# Shaping a nanobody against holo-ACP synthase

Our target is holo-ACP synthase from Faecalibaculum rodentium, the enzyme that attaches a phosphopantetheine arm to acyl carrier protein. The site we are looking at is largely helical, with a short loop and a strand alongside, and it mixes arginines with aromatic and aliphatic side chains.

Here is the target: MIEGTGCDLVRISRIDRYLDQLETRILSQADRRLAAGFSRKRRLEFAAGRFALKESLVKAFHGTRTAGSFLIETGESGQPVVVGERLRISCSVSHDGEYAMAWVVVES

And here is the starting nanobody: QVQLVESGGGLVQAGGSLRLSCAVSGRIDSDYIVGWFRQAPGKEREFVAGIDLGDGTTYVADSAKGRFTISRDNAKNSVYLQMDSLKPEDTALYYCAAVNLLDLLGSDDPNDFSYWGQGTQVTVSS

Co-folded model of the target and the binder:
Amino acid sequence: MIEGTGCDLVRISRIDRYLDQLETRILSQADRRLAAGFSRKRRLEFAAGRFALKESLVKAFHGTRTAGSFLIETGESGQPVVVGERLRISCSVSHDGEYAMAWVVVES
Amino acid sequence: QVQLVESGGGLVQAGGSLRLSCAVSGRIDSDYIVGWFRQAPGKEREFVAGIDLGDGTTYVADSAKGRFTISRDNAKNSVYLQMDSLKPEDTALYYCAAVNLLDLLGSDDPNDFSYWGQGTQVTVSS
Repeated sequence: MIEGTGCDLVRISRIDRYLDQLETRILSQADRRLAAGFSRKRRLEFAAGRFALKESLVKAFHGTRTAGSFLIETGESGQPVVVGERLRISCSVSHDGEYAMAWVVVES
Repeated sequence: QVQLVESGGGLVQAGGSLRLSCAVSGRIDSDYIVGWFRQAPGKEREFVAGIDLGDGTTYVADSAKGRFTISRDNAKNSVYLQMDSLKPEDTALYYCAAVNLLDLLGSDDPNDFSYWGQGTQVTVSS
């Protein structure tokens, strides 16, 4: 049964000023180490995608959880994986240079 | 429940310096950015400088880079904007503002700071 859905669209240029702080607040330690090897353009895309995903999760849980309560890691194929949740979470992130988008479906 | 009280504005000649102060009170923590905006007559309000209360990282707009410095004094709960080498085009009403960073980045409006001071006038004469 679908318990919730959420999506979010982030203009990547909006986060440029605050990239370092966003990374510190939303990336796991492993993802921060991964992102440290990226160009700035790739760092922006990666962080914007993770932010969009966290915002999508907040919406999918109807505001009962904060963005900080979700742990997102990077899978072997480079895909985002929401870990440590009892409910089944399916998610995807995409970007095209100006925007990052994420969406989630939460199922019981 | 956050209050911001600005001071230090005034009249100064071109090339001069001013220091603006923003006294910060209420429920504000390390997740906040405190910053300065300005608005000249007939223009839109623009970001000038900001400081992350968590790690002290500063942000300065290109128009102010090299001339303005933002800093804070945790003991006094105050944020300062040191303005050097002032130009007539720096004439504006200067506002202190505060926002939780993640709330700002989640907003559709990049100027959607949550708390604003009353503004202090800076006038730079030639």

Every structure and every change in binding you will meet is a computer prediction, with no measurement behind it. Residues are numbered sequentially along each chain, without an antibody numbering scheme.

At the outset, the binder's CDR3 leucines 101, 102, 104 and 105 cover a patch formed by target I15, Y18, L22, R25 and F51. Its CDR2 residues D52, D55, T57 and Y59 surround target Q21, while CDR1 reaches target Y18 and R25. Each round makes substitutions in the template, the best design so far, and is judged against it.

## The loops over target Y18 and R25

Round 1 makes S30Y, L104H and F113E in the binder, and predicted affinity decreases sharply. In the template, S30 has a backbone-mediated hydrogen bond with target R25, L104 lies against target Y18, and F113 grazes that same ring. The variant has no reliable pose, so we cannot tell which substitution is responsible.

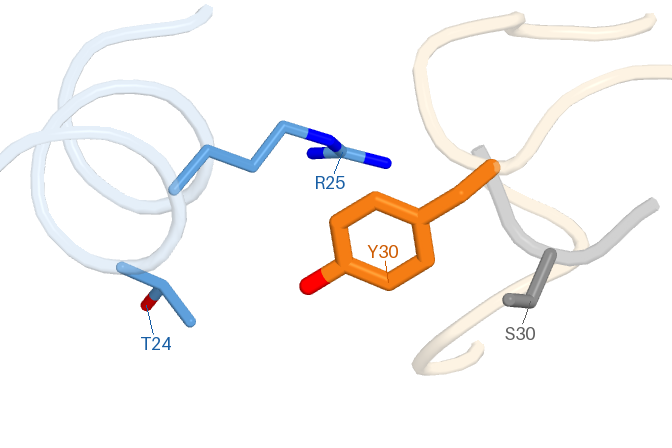
S30Y near target T24 and R25, with the variant laid onto the template's pose, the old side chain gray, the new one orange and target residues blue. Here and below, any dashes link polar atoms that lie close in one sampled model; the text goes by what most predictions agree on, which may be fewer bonds.

Round 2, with I33G, L102W and S107T, also ranks far worse. Binder I33 normally rests on target Y18, L102 on R25 and F51, and S107 makes a backbone hydrogen bond with R14. Glycine removes a packing side chain and tryptophan adds considerable bulk, but without a dependable pose either explanation is a guess.

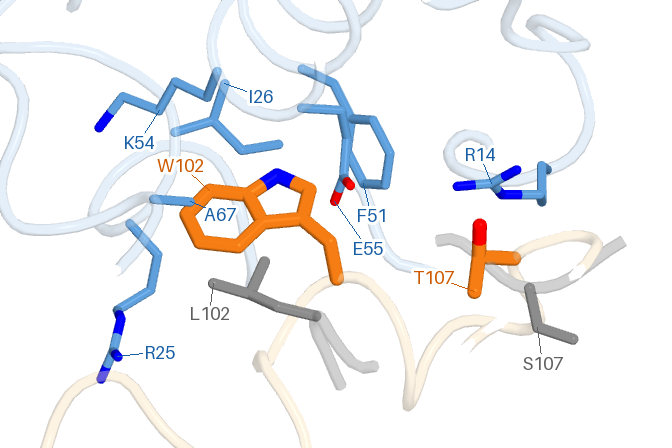
L102W and S107T with target R14, R25, I26 and F51 among the residues drawn.

In round 3, D52W, L102F and P110E make the modelled interaction stronger. Binder F102 keeps the leucine's contacts with target R25 and F51 and extends to L22 and I26, plausibly filling this greasy patch more completely. W52 trades a salt bridge with target R25 for packing against it, and E110 reaches target R14, where proline had no lasting contact. The credit is shared, and all three enter the template.

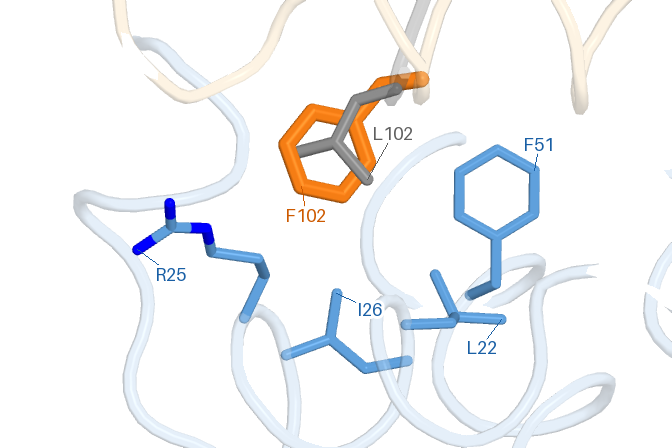
L102F among target L22, R25, I26 and F51.

## CDR3 beside the strand, CDR2 beside target Q21

Round 4 is G106K alone, and predicted affinity increases. The glycine only brushed target F51, whereas the binder's new lysine lies along F51 and target E55. Lysine seems suited here, with a hydrocarbon stem for the ring and a positive tip for an acidic neighborhood. We keep it.

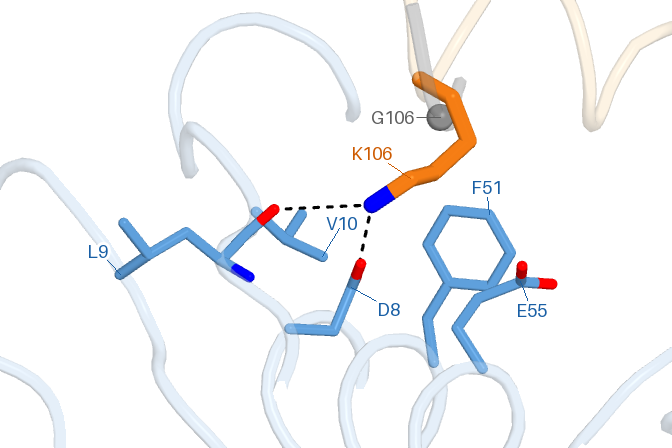
G106K beside target D8, L9, V10, F51 and E55.

Round 5 pairs W52V with S107K, and the design ranks better. Binder V52 still touches target Q21 but gives up R25, while K107 preserves the serine's backbone hydrogen bond with target R14. Binder D55 regains a hydrogen bond to target Q21 and L101 settles against it, although Y59 loses its bond there. Perhaps the smaller valine leaves its neighbors more room. Both substitutions go forward.

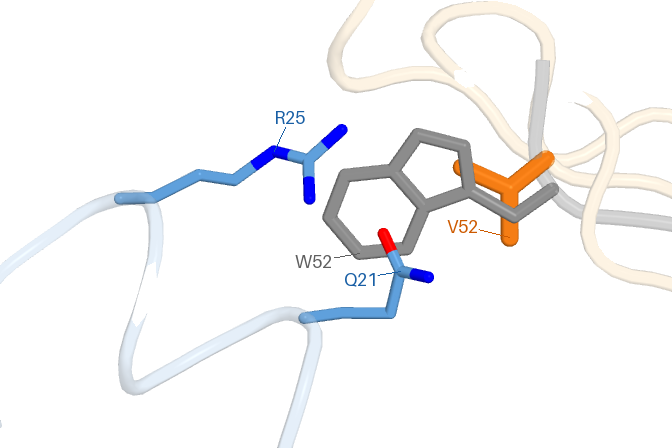
W52V next to target Q21 and R25.

Round 6 brings I33T and F102N, which are expected to hurt badly. Binder I33 was covering target Y18, and F102 was covering L22, R25, I26 and F51. Both replacements are smaller and polar, a likely mismatch for those surfaces, though no trustworthy pose emerges to confirm it.

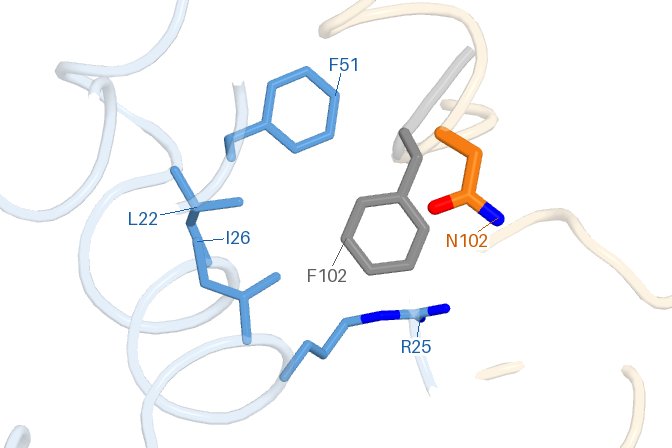
F102N with target L22, R25, I26 and F51.

With I33L and K107W in round 7, predicted affinity is much lower. Leucine changes the branching of the binder side chain on target Y18, and tryptophan puts a large ring where the backbone bonds with target R14. The variant cannot be placed with confidence, leaving the cause open.

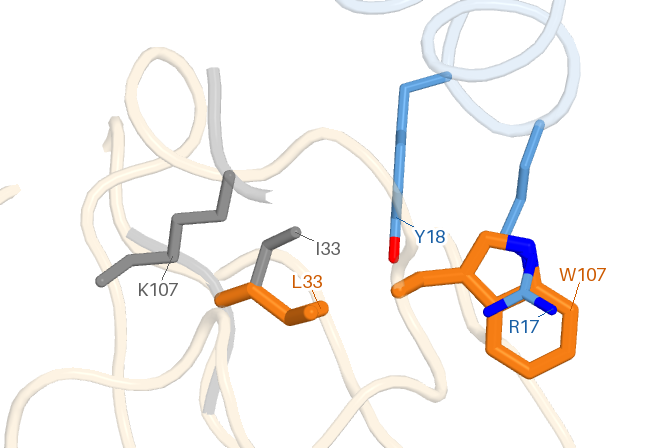
K107W and I33L, laid onto the template's pose, with target R17 and Y18.

Round 8 combines S30G and D55Q, and the modelled interaction gets weaker. Binder G30 loses the backbone hydrogen bond with target R25. Q55 leans on target Q21 and T24 without the aspartate's hydrogen bond to Q21, and binder T57 loses its own bond to Q21 too. The new packing apparently does not pay for these polar losses.

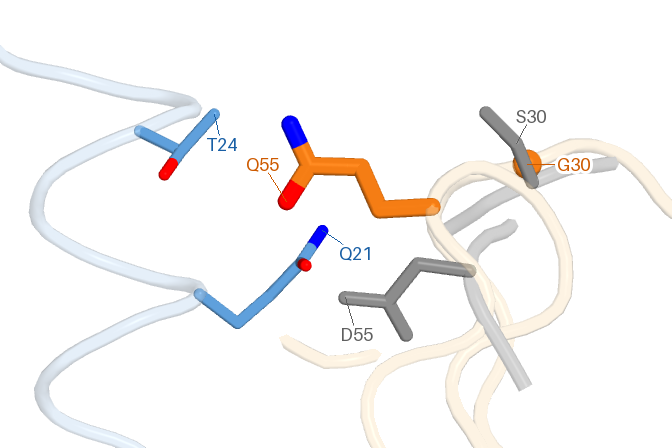
D55Q and S30G with target Q21 and T24.

## The hydrophobic patch and its rim

Round 9 changes only L105H, and it ranks far worse. The binder's leucine sat among target I15, Y18, L22 and F51. Histidine keeps only F51 from that group, adding contact with target E55 and a backbone hydrogen bond with R14, while binder F102 slips off L22 and F51. This suggests that a nonpolar side chain at 105 also holds its neighbor in place.

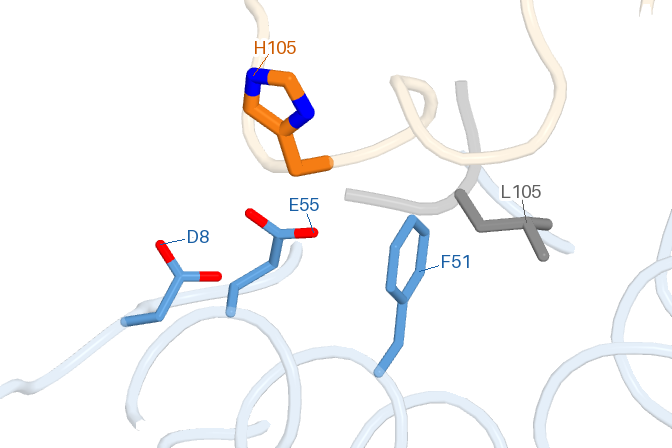
L105H with target D8, F51 and E55, the old binder laid onto the new pose.

In round 10, D55Y and F102N decrease predicted affinity steeply. Binder N102 hydrogen-bonds to target R25 but abandons the ring's packing on L22, I26 and F51. Y55 touches target Q21 and T24 while forfeiting the hydrogen bond to Q21. Each position seems to receive the chemistry the other needs, though their effects cannot be separated.

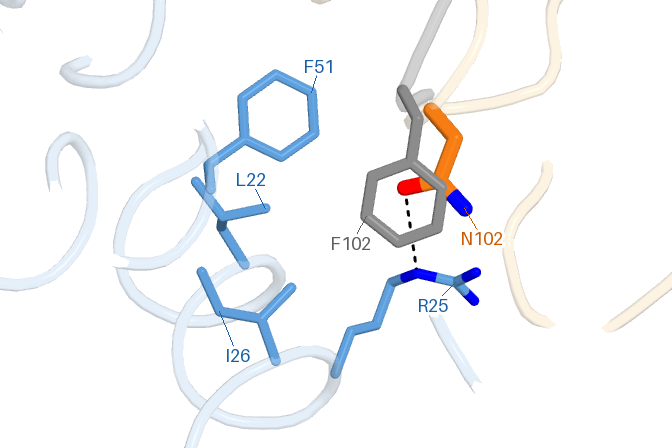
F102N in the region of target L22, R25, I26 and F51.

Round 11 makes L104M, and predicted affinity is lower. Like leucine, the binder's methionine rests on target Y18 and keeps a backbone hydrogen bond with R14. The contacts do not explain the loss, although leucine's branched, less flexible shape may fit better.

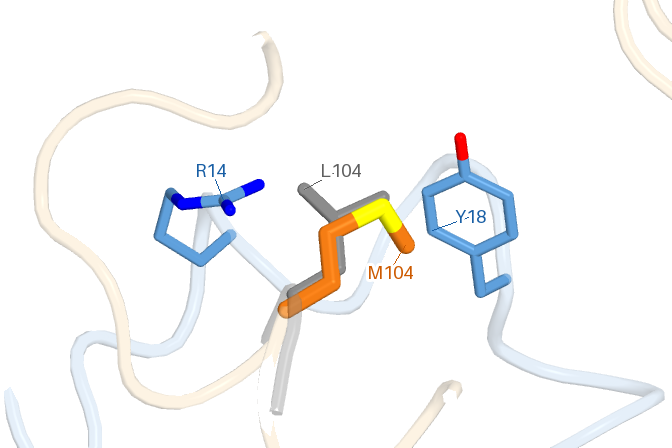
L104M beside target R14 and Y18.

Round 12 is V52E, and the modelled interaction gets much weaker. The binder's glutamate still touches target Q21 but forms no salt bridge with nearby R25. Binder L101 loses Q21, and K106 loses a hydrogen bond to the backbone of target L9. An unpaired charge in this crowded spot may be costly.

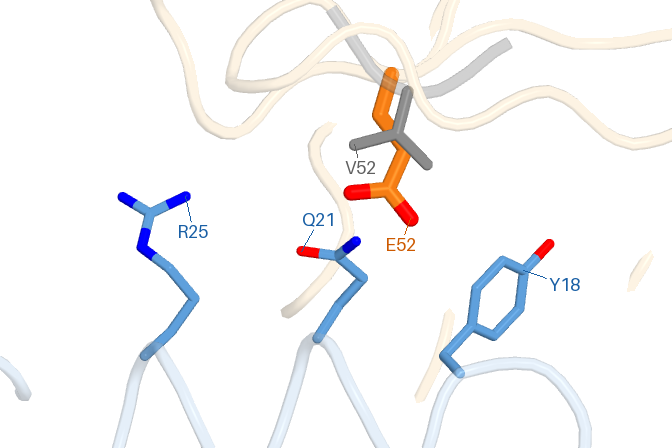
V52E with target Y18, Q21 and R25.

Round 13 carries F102V, L104M and D108Q, and ranks far worse. Binder V102 hardly reaches target R25 and leaves the rest of the phenylalanine's patch. M104 stays on target Y18 but loses the backbone bond with R14, which Q108 skims just as aspartate did. Methionine was already unfavorable alone, and valine is probably too short, however hydrophobic.

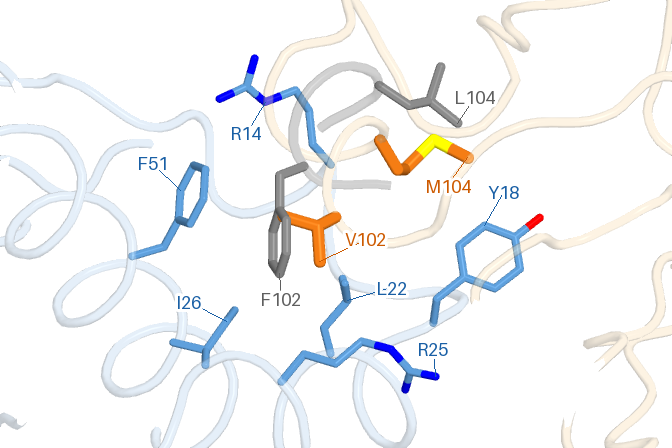
F102V and L104M with target R14, Y18, L22, R25, I26 and F51.

## Around target R14, R17 and Q21

Round 14 introduces G56D and D108P, which together are expected to help. Binder position 56 has no sustained contact with the target before or after, and 108 only grazes target R14 in either form. Proline may steady CDR3, but the contacts offer no explanation. Both join the template.

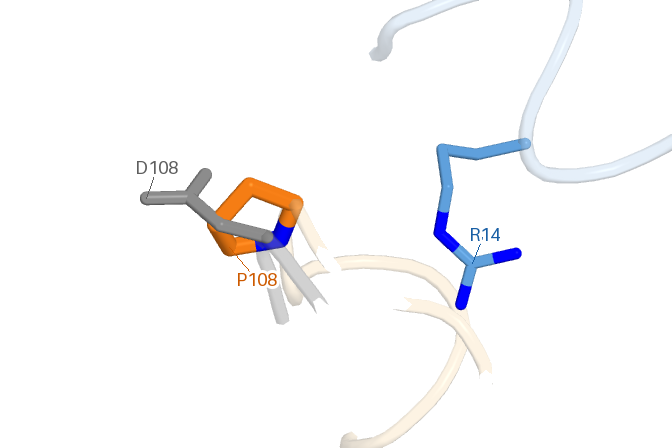
D108P near target R14.

For round 15, T57L and L101E, predicted affinity decreases greatly. Leucine cannot make the hydrogen bond that binder T57 offers target Q21, and glutamate puts a charge where L101 fits against target Y18, Q21 and R25. Either could matter, and there is no reliable pose to inspect.

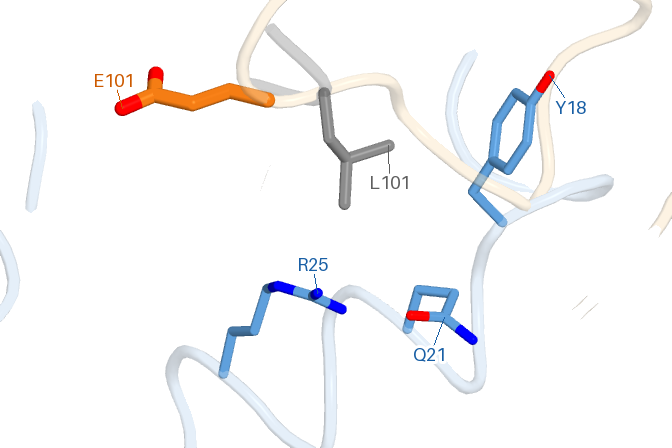
L101E, laid onto the template's pose, with target Y18, Q21 and R25.

Round 16 makes V52D and L105E, and the design ranks far worse. Acids replace the binder's valine on target Q21 and its leucine among I15, Y18, L22 and F51. The pose is uncertain, but the result agrees with the single polar substitutions at these positions.

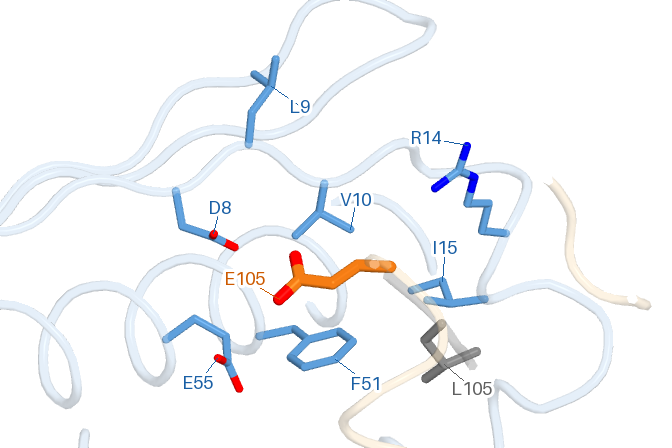
L105E with target D8, R14, I15, F51 and E55 among the residues drawn.

In round 17, I33V and E110A weaken the modelled interaction. Binder V33 still meets target Y18, with a shorter side chain. E110 forms a salt bridge with target R17 in this template, and alanine cannot replace it. That lost pairing is a plausible cause, though valine may contribute.

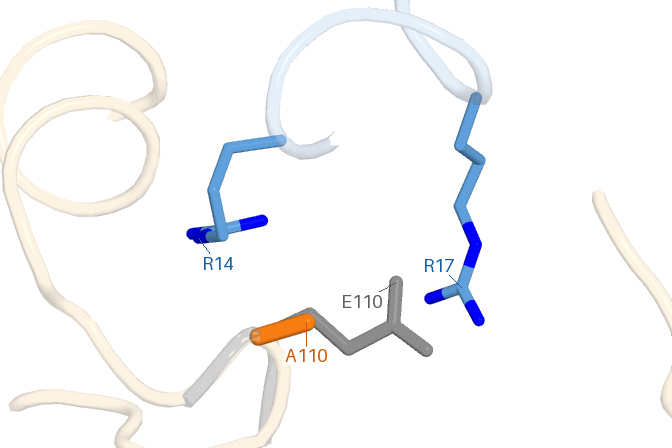
E110A with target R14 and R17.

Round 18 pairs G54Q with P108Y, and predicted affinity is far lower. Binder Q54 makes only glancing contact with target Q21, T24 and R25, while Y108 reaches target R11. Meanwhile binder L101 comes off Q21 and R25, and S30 loses its backbone bond with R25. Extra bulk at the edges may be displacing the center.

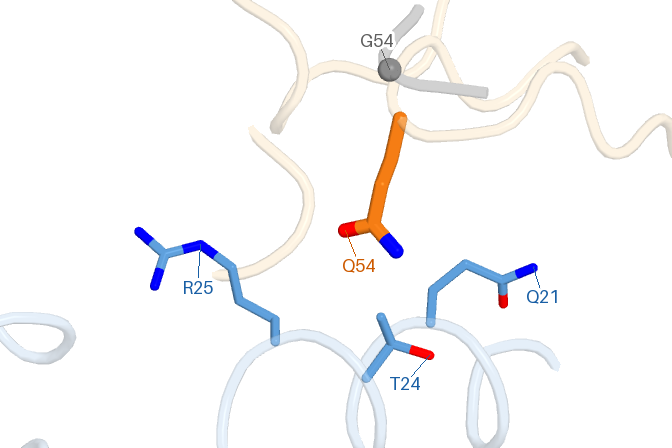
G54Q near target Q21, T24 and R25.

Round 19 restores starting residues through V52D, K107S and P108D, and these are expected to hurt severely. Binder D52 recovers its salt bridge with target R25, and positions 107 and 108 meet target R14 as before, but K106 loses its bond to the backbone of target L9. Notice that regaining a salt bridge does not guarantee a better prediction.

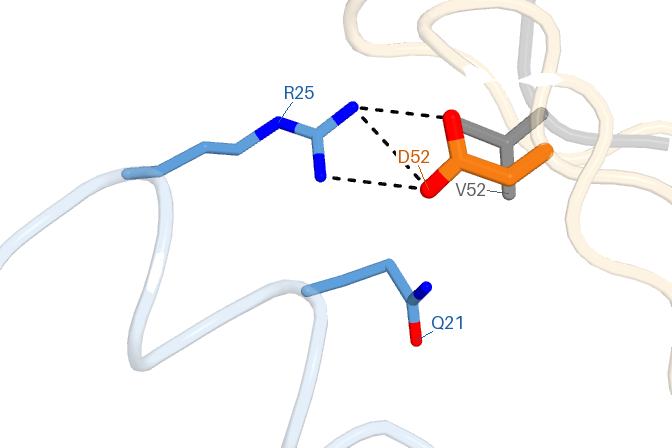
V52D beside target Q21 and R25.

## The whole interface

The best design is the template from round 14. It carries D52V, G56D, L102F, G106K, S107K, D108P and P110E, ranks far better than the start, and has a confidently predicted interface.

Its sequence is: QVQLVESGGGLVQAGGSLRLSCAVSGRIDSDYIVGWFRQAPGKEREFVAGIVLGDDTTYVADSAKGRFTISRDNAKNSVYLQMDSLKPEDTALYYCAAVNLFDLLKKPDENDFSYWGQGTQVTVSS

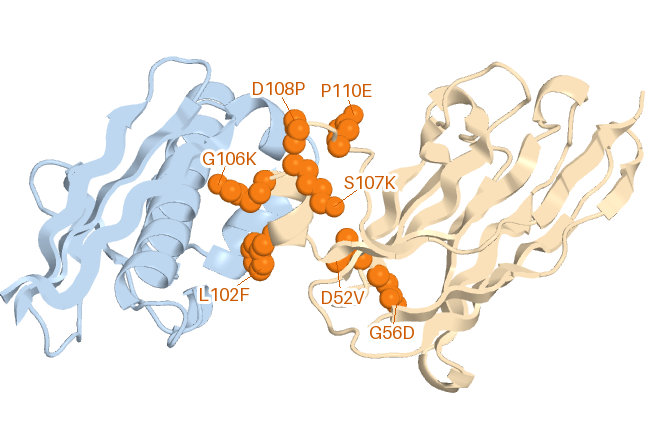
The whole final complex, with the target pale blue, the binder pale orange and side chains that differ from the start as orange spheres.

So what does this target want? The predictions favor a hydrophobic center: binder L105 among target I15, Y18, L22 and F51, F102 across L22, R25, I26 and F51, and L101, L104 and I33 around Y18. The evidence is most direct for the leucines at 104 and 105, each of which was changed alone.

Around that center they favor well-placed polar groups. Binder K106 lies on target F51, pairs with D8 and bonds to the L9 backbone. Binder E110 pairs with target R17 and D31 with R25, while D55 and T57 hydrogen-bond to Q21 beside a small, neutral V52. Binder K107, P108 and D56 belong to the favored combination, though none was tested alone.

The predictions argue against polar residues at binder positions 102 and 105, a short side chain at 102, and an acid at 52, even with an arginine nearby. More tentatively, they discourage added bulk at 54 and 108, where new contacts at the rim come with losses at the center.